Variants of a minibinder against a bacterial head decoration protein

The target is a head decoration protein from bacteria.

Target sequence: MSNFIGANVTNVTKKNQSDVVIKKVISTVANVTLPEGEEVLEPGQVLVTMNGGATFDVAAVDAEANGILCEALTATGDAEVLLIGVVREKYLTGLDVSHKEHLFANKIILK

Starting binder sequence: YLEYLKEFMSEERLKAKSLKELKRIAKQLRELISDLEIEMDDDPKAIQAIAELKELLGMVEKVINQ

In silico complex, binder last:
């Protein structure tokens, strides 16, 4: 069940894909690694693949970035990853200033 | 331009998609290109991004048989 009429609930359980992704041009289902010590990755997590989309990892500080997680991930496994599109910068998780140039070059536009 | 985008946007991969999905992608690419052309100055990085998106659009439209 999506949002109820009038948004009467103030429960902030998680953001959803529509809060993060303004325009989804190309996405794919790909294996995403849940880092050790993390219980969940939320939609908007900045990701990187170095093997052609076979696997995505959380993008490290001062590193490349080329994907945005579209759904929550609670264990290493398949999840939808945005490859080309437009996202809301303020809802991204783990965004580093080094990532912005890479995301733009990969046609992920931050607004 | 990333190699994995070439893999997902190859002629073989595009031919495997439904016509409905190809038209949706083409529409979204056209809108994104238009938005960038309107919103971006003569920034060389924006010009490059637009050119690459137009190349992707051309590949999608070729498969649609335009």
């Amino acid at each position: 069940m999506s949002n109820f009429i009038g948004a009467n609930v103030t429960n902030v359980t998680k953001k959803n894909q529509s809060d993060v992704v303004i325009k989804k041009v190309i996405s794919t289902v790909a294996n995403v690694t849940l880092p050790e010590g993390e219980e969940v990755l939320e939609p908007g997590q900045v990701l990187v693949t170095m093997n052609g989309g076979a696997t995505f990892d959380v993008a490290a500080v001062d590193a490349e970035a080329n994907g945005i997680l579209c759904e929550a991930l609670t264990a290493t496994g398949d999840a939808e990853v945005l490859l080309i599109g437009v996202v809301r910068e303020k809802y991204l998780t783990g965004l580093d200033v080094s990532h912005k140039e890479h995301l733009f070059a990969n046609k992920i536009i931050l607004k | 331009y990333l190699e994995y985008l070439k893999e997902f946007m190859s002629e073989e991969r595009l031919k495997a998609k439904s016509l409905k999905e190809l038209k949706r992608i083409a529409k979204q690419l056209r809108e994104l290109i238009s938005d960038l052309e309107i919103e971006m100055d003569d920034d060389p990085k924006a010009i490059q991004a637009i050119a690459e998106l137009k190349e992707l659009l051309g590949m999608v439209e070729k498969v649609i048989n335009q």

Every structure here is predicted, and every effect is a computed assessment of the modelled interface, not a measurement.

The first mutant carries A46→M in helix 4 of the binder and performs about as well as the starting design in silico. The alanine only grazes target F104, whereas the longer methionine rests against that ring. A flexible hydrophobic side chain is a reasonable partner for phenylalanine, but the added contact brings no evident benefit, and the starting design remains the current lead.

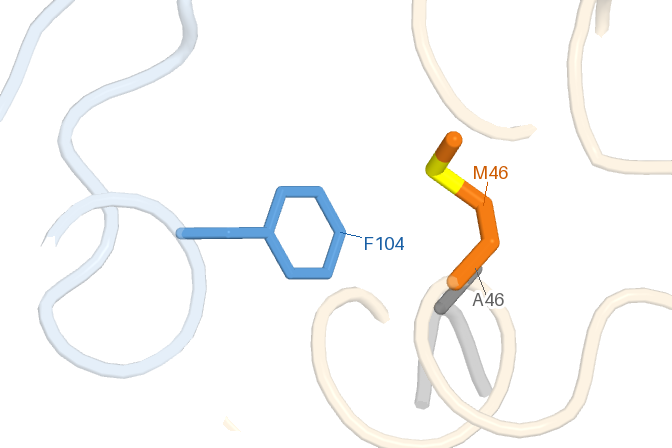
Binder replacement A46→M beside target F104, with the old side chain in gray, the new one in orange and the target residue in blue. The close-ups each come from a single predicted structure, whose polar contacts are dashed; only those that persist from model to model count as bonds in the text.

With L2→M, in binder helix 1, the predicted effect is neutral. Leucine brushes target N106, and methionine makes an equally marginal contact with neighbouring K107. Neither engages the target closely, which probably explains why exchanging one hydrophobic side chain for another matters so little. L2 stays.

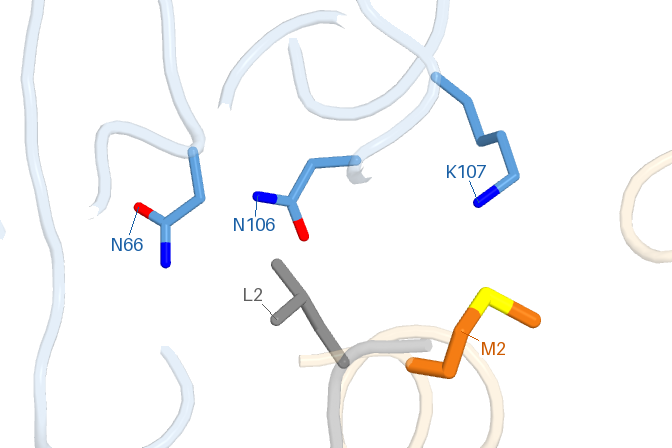
L2→M on the binder, with target N66, N106 and K107.

The double replacement E52→I/L53→F in helix 4 makes the modelled interface deteriorate sharply. In the current lead, both binder residues lie against target K107, and E52 also forms a salt bridge with it. This suits lysine, which has a hydrocarbon stem and a charged tip. The mutant cannot be placed reliably on the target, so its new contacts are unknown. Loss of the negative charge and crowding by the aromatic ring are both plausible causes, and neither replacement is kept.

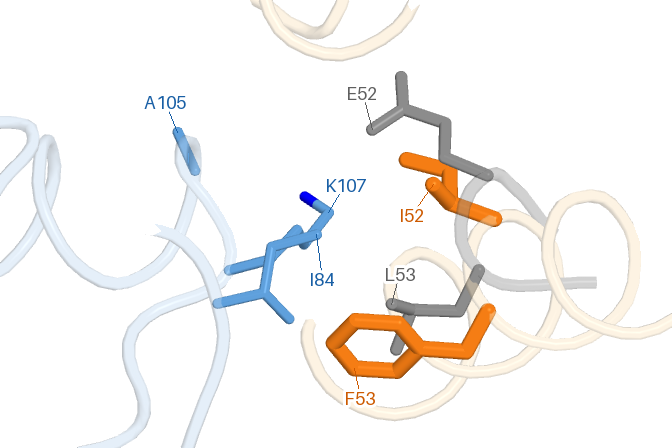
Binder replacements E52→I/L53→F, with target I84, A105 and K107.

K45→N, also in helix 4, leaves the modelled interaction essentially unchanged. The binder's lysine pairs with target E101 and leans on target F104, while the shorter, neutral asparagine retains only the F104 contact. The salt bridge therefore seems dispensable, perhaps because water competes well for those charges. With nothing gained, the current lead keeps K45.

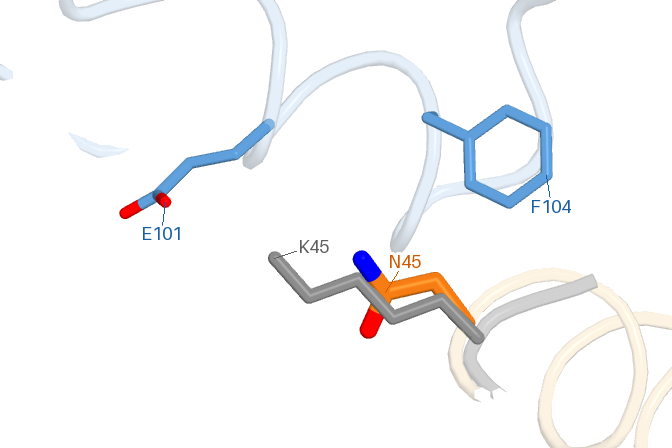
K45→N on the binder, next to target E101 and F104.

A mutant combining A46→P/E52→G in helix 4 underperforms the current lead by a wide margin in silico. Binder position 46 loses its faint contact with target F104, and glycine at 52 hardly reaches target K107, where glutamate provides both packing and a salt bridge. Both new residues also tend to destabilize helices, proline because it lacks a backbone hydrogen-bond donor and glycine because it is so flexible. The damage could come from the lost contacts, a disturbed helix or both, and the pair is dropped.

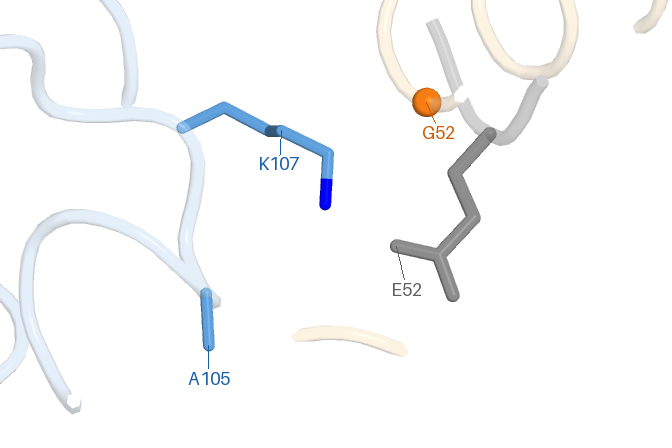
The binder's E52→G replacement, with target A105 and K107.

For L32→Y, in helix 3, the predicted effect is strongly negative. Binder L32 sits just within reach of target K23, V25, I84, V86 and I109, a mostly hydrophobic group. With tyrosine there, the prediction gives no dependable arrangement of the complex. A likely reading is that this space accepts leucine but not a larger ring with a polar hydroxyl, so light contacts need not mean spare room. L32 is retained.

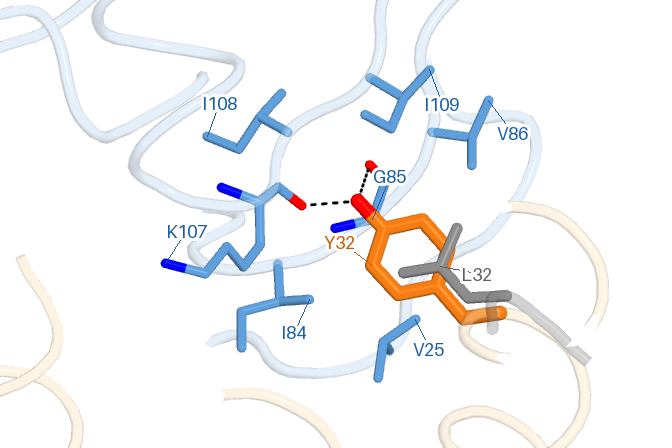
Binder L32→Y, with target residues including V25, I84, V86, K107 and I109.

The modelled interaction gets weaker with E31→R in helix 3. The binder's glutamate forms a salt bridge with target K23, whereas arginine finds no lasting partner on the target. Reversing the charge removes an attraction and puts a positive side chain near a lysine, either of which could account for the decline. The current lead keeps E31.

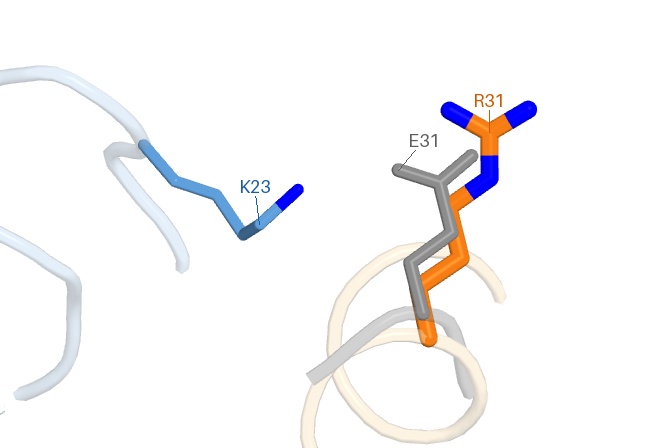
E31→R on the binder, shown with target K23.

Q28→W, one turn earlier in the same helix, underperforms in silico. Glutamine makes a hydrogen bond to target K23 and lies against V25. Tryptophan contacts target K24 and V25 but gives up that bond, and binder R24 also loses its hydrogen bond to the backbone of target V25. The larger surface of the ring apparently does not make up for the polar contacts, and the replacement is set aside.

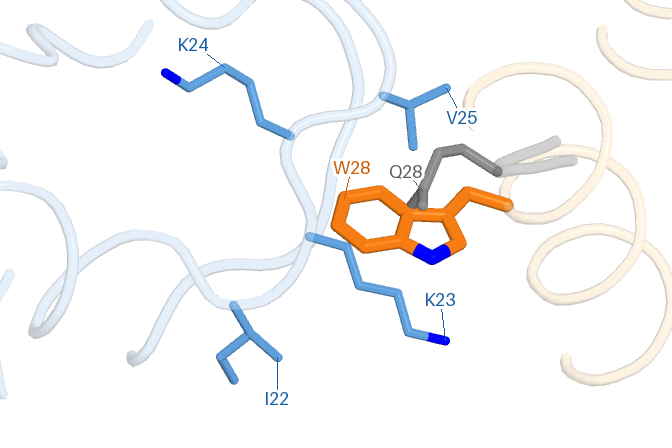
Binder Q28→W alongside target I22, K23, K24 and V25.

With L29→F, again in helix 3, the modelled interface improves. Leucine rests only on target V25, while phenylalanine reaches V25, I26 and I84. These branched hydrophobic residues lie on the target's strands, and the broader ring probably covers them more completely. Elsewhere, binder Y1 gains a contact with target A105, and binder R24 loses its hydrogen bond to the V25 backbone, so that bond does not appear essential. This mutant becomes the current lead.

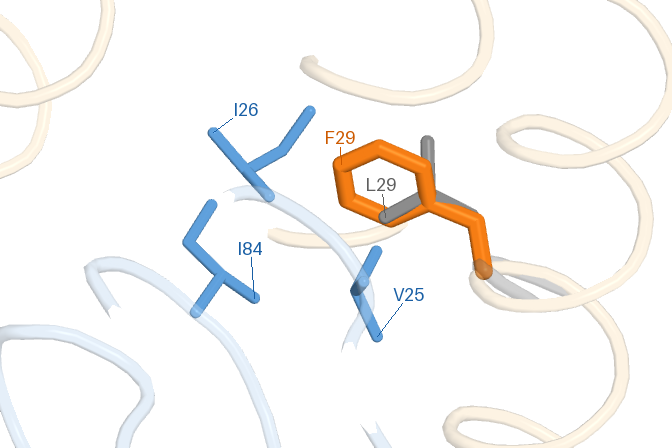
L29→F on the binder, with target V25, I26 and I84.

Adding E52→A/L56→I in helix 4 has a large negative predicted effect. In the current lead, binder E52 lies along target K107 and pairs with its charge, while L56 lightly touches target I84. The mutant has no trustworthy placement from which to read contacts. Alanine cannot form the salt bridge, which again casts suspicion on the loss of E52, but isoleucine branches close to the backbone and may itself fit poorly at 56. Neither replacement goes forward.

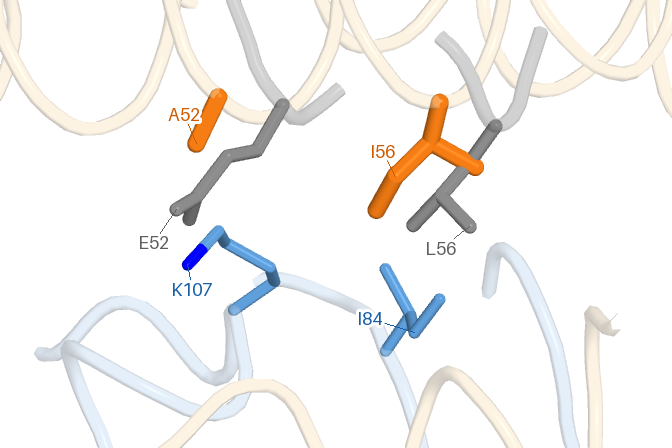
Binder replacements E52→A/L56→I, with target I84 and K107.

The helix 4 mutant K45→M comes out level with the current lead in silico. In that lead's model, binder K45 only skims target F104 and shows no salt bridge to E101. Methionine settles against the F104 ring, but, as at position 46, more hydrophobic contact with this residue yields no clear return. The lead is unchanged.

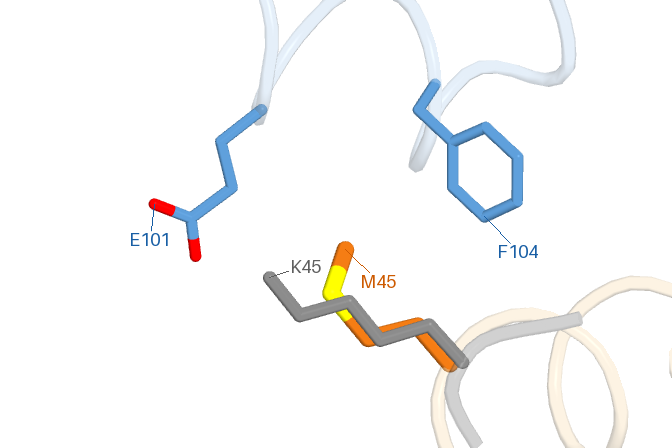
K45→M on the binder, near target E101 and F104.

When Q28→I/E52→Q alters helices 3 and 4 together, the modelled interaction gets much weaker. Isoleucine at binder position 28 still touches target K23 and V25 but cannot make the hydrogen bond to K23. Glutamine at 52 stays against target K107, with a neutral hydrogen bond in place of the salt bridge. Since the packing partners are preserved, the polar interactions with these lysines seem to be what matters, although the share of each replacement is unresolved. Both are discarded.

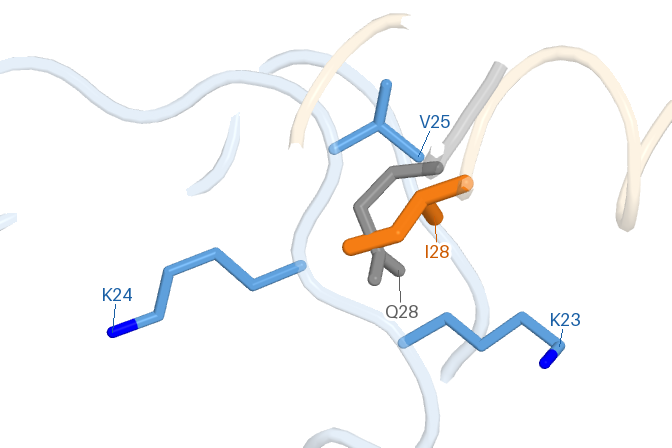
The binder's Q28→I replacement, with target K23, K24 and V25.

Y1→S, at the binder's N-terminus, outperforms the current lead by a large margin in silico. Tyrosine forms a hydrogen bond to target H102 and lies against A105 and N106, whereas serine makes only a glancing contact with N106. These reduced contacts do not explain the gain. One possibility is that a small terminal residue lets the rest of the binder sit more comfortably. The current lead now carries S1 as well as F29.

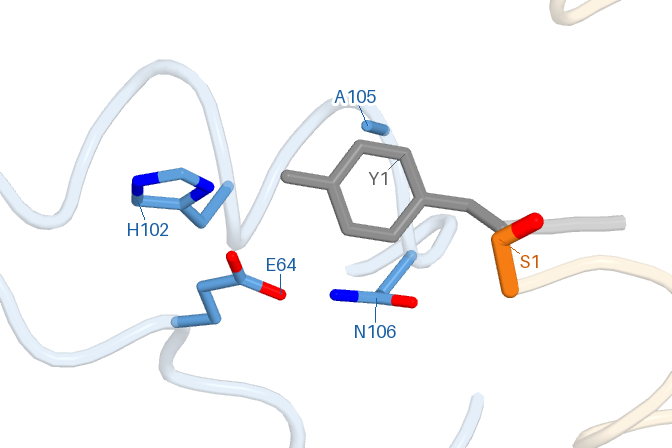
Y1→S on the binder, with target E64, H102, A105 and N106.

The predicted effect of L5→I/F29→Y, in helices 1 and 3, is negative. Binder L5 contacts target I84 and K107, and isoleucine keeps only I84. Tyrosine at 29 holds on to target V25 and I84 but loses I26. A salt bridge from binder K45 to target E101, present in this lead's model, also disappears. A hydroxyl may be unwelcome on the hydrophobic strand surface, but its effect cannot be separated from the change of shape at position 5. L5 and F29 both stay.

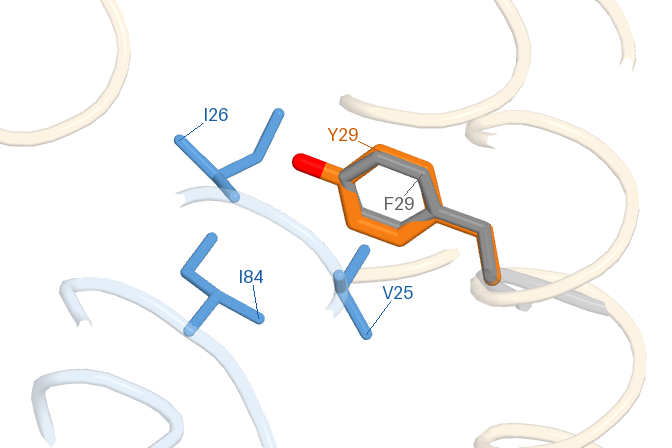
The binder's F29→Y replacement, with target V25, I26 and I84.

Two replacements in helix 1, Y4→F/F8→Q, make the modelled interaction stronger. Binder Y4 lies against target T49, G52 and N66; without the hydroxyl, the ring contacts T49, G52, G53 and L83. At position 8, phenylalanine covers target T28, G52, G53 and L83, while glutamine keeps the L83 contact and forms a hydrogen bond to the backbone of G52. Glycine leaves its backbone accessible, so this target loop may be well served by one ring and one polar partner. The gain belongs to the pair, since neither is tested alone, and both enter the current lead.

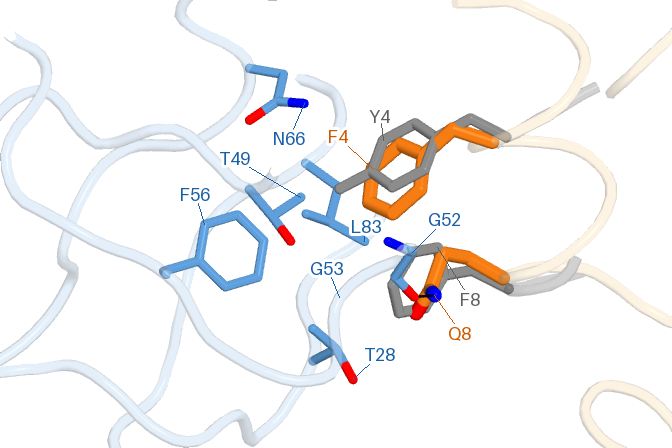
Binder replacements Y4→F/F8→Q, with target T28, T49, G52, G53, F56, N66 and L83.

A46→Y in helix 4 makes no appreciable difference to the modelled interface. Tyrosine lies against target F104, which the binder's alanine scarcely reaches, and binder K45 gains contact with the same ring. The result echoes that of methionine at this position and suggests that extra coverage of F104 is tolerated but adds little. The current lead keeps alanine.

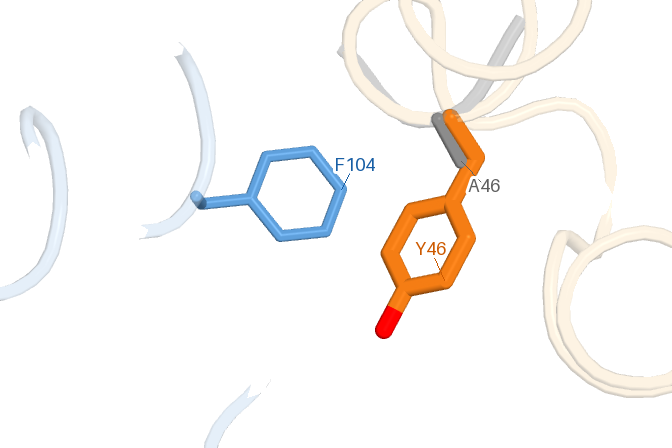
A46→Y on the binder, beside target F104.

With E31→K/L56→V, in helices 3 and 4, the modelled interface deteriorates severely. Lysine at binder position 31 replaces the salt bridge to target K23 with a marginal contact between like charges, and binder Q28 loses its hydrogen bond to K23 as well. The shorter valine at 56 gives up leucine's light contact with target I84. The charge reversal is a likely contributor, given the result for E31→R, though shortening L56 may add to the cost. The mutant is not carried forward.

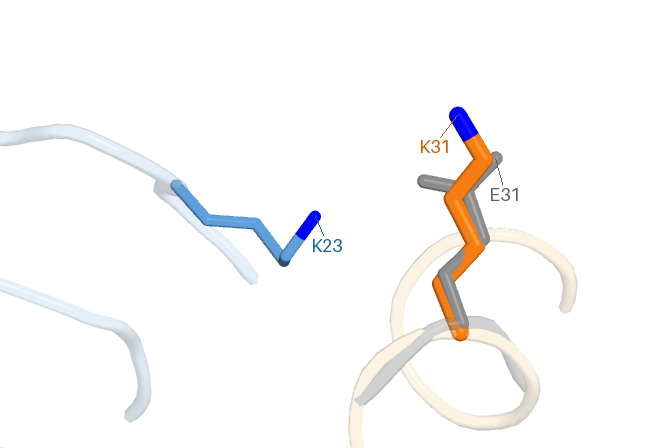
The binder's E31→K replacement, with target K23.

On its own, L5→I in helix 1 underperforms the current lead in silico. Leucine spans target I84 and K107, while isoleucine keeps I84 and touches N106 instead of K107. Both mutants containing I5 lose that K107 contact, which suggests that leucine's shape matters here as well as its hydrophobicity. It also means that the earlier decline with L5→I/F29→Y cannot be pinned on the tyrosine. L5 is kept.

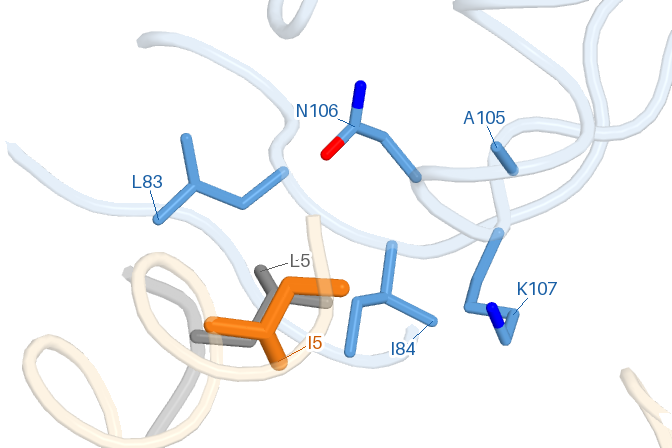
L5→I on the binder, with target L83, I84, A105, N106 and K107.

The best design in the series carries Y1→S/Y4→F/F8→Q/L29→F. It far outperforms the starting design in silico, and its interface is predicted with confidence.

Best binder sequence: SLEFLKEQMSEERLKAKSLKELKRIAKQFRELISDLEIEMDDDPKAIQAIAELKELLGMVEKVINQ

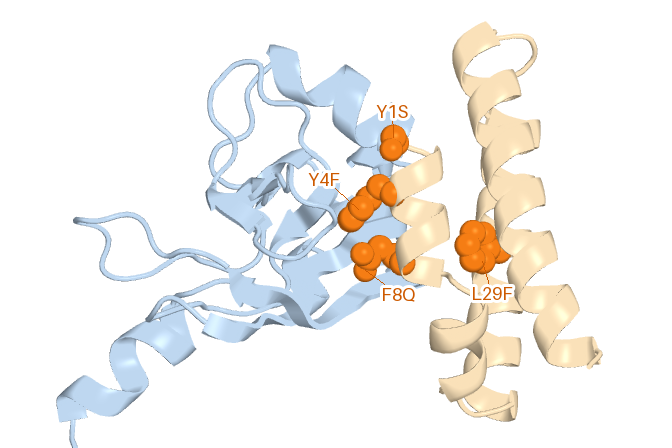
The whole final complex, with the target in pale blue, the binder in pale orange and the side chains that differ from the start as orange spheres.

The predictions favor a binder that covers the hydrophobic residues of the target's strands with closely fitted side chains. Phenylalanine at binder position 29 spans target V25, I26 and I84, and leucine at 5 links target I84 and K107. At the target loop around G52, the preferred combination is binder F4 for packing with Q8 for a backbone hydrogen bond. At position 1, the small serine is much preferred to tyrosine, and in the final model it makes a backbone hydrogen bond with target N106.

The predictions also favor complementary partners for target K23 and K107. K23 is best met by an acidic residue at binder position 31 and a hydrogen-bonding glutamine at 28. K107 is met by binder E52, with A49 and L53 alongside. Every mutant lacking E52 fares far worse, although each carries a second replacement. Other contacts in the final model are untested: binder M9 and I25 with target I26, binder R24 with the backbone of target K24, binder E39 with target K111, and binder M40 with target F104.

The changes to avoid, on these predictions, are a positive charge at binder position 31, tryptophan at 28, tyrosine at 32 and isoleucine at 5. Replacing L53 or L56, or putting proline or glycine into helix 4, also looks risky, though that evidence comes only from double mutants. Positions 2, 45 and 46 accept the single replacements tried, but extra packing against target F104 brings no predicted gain.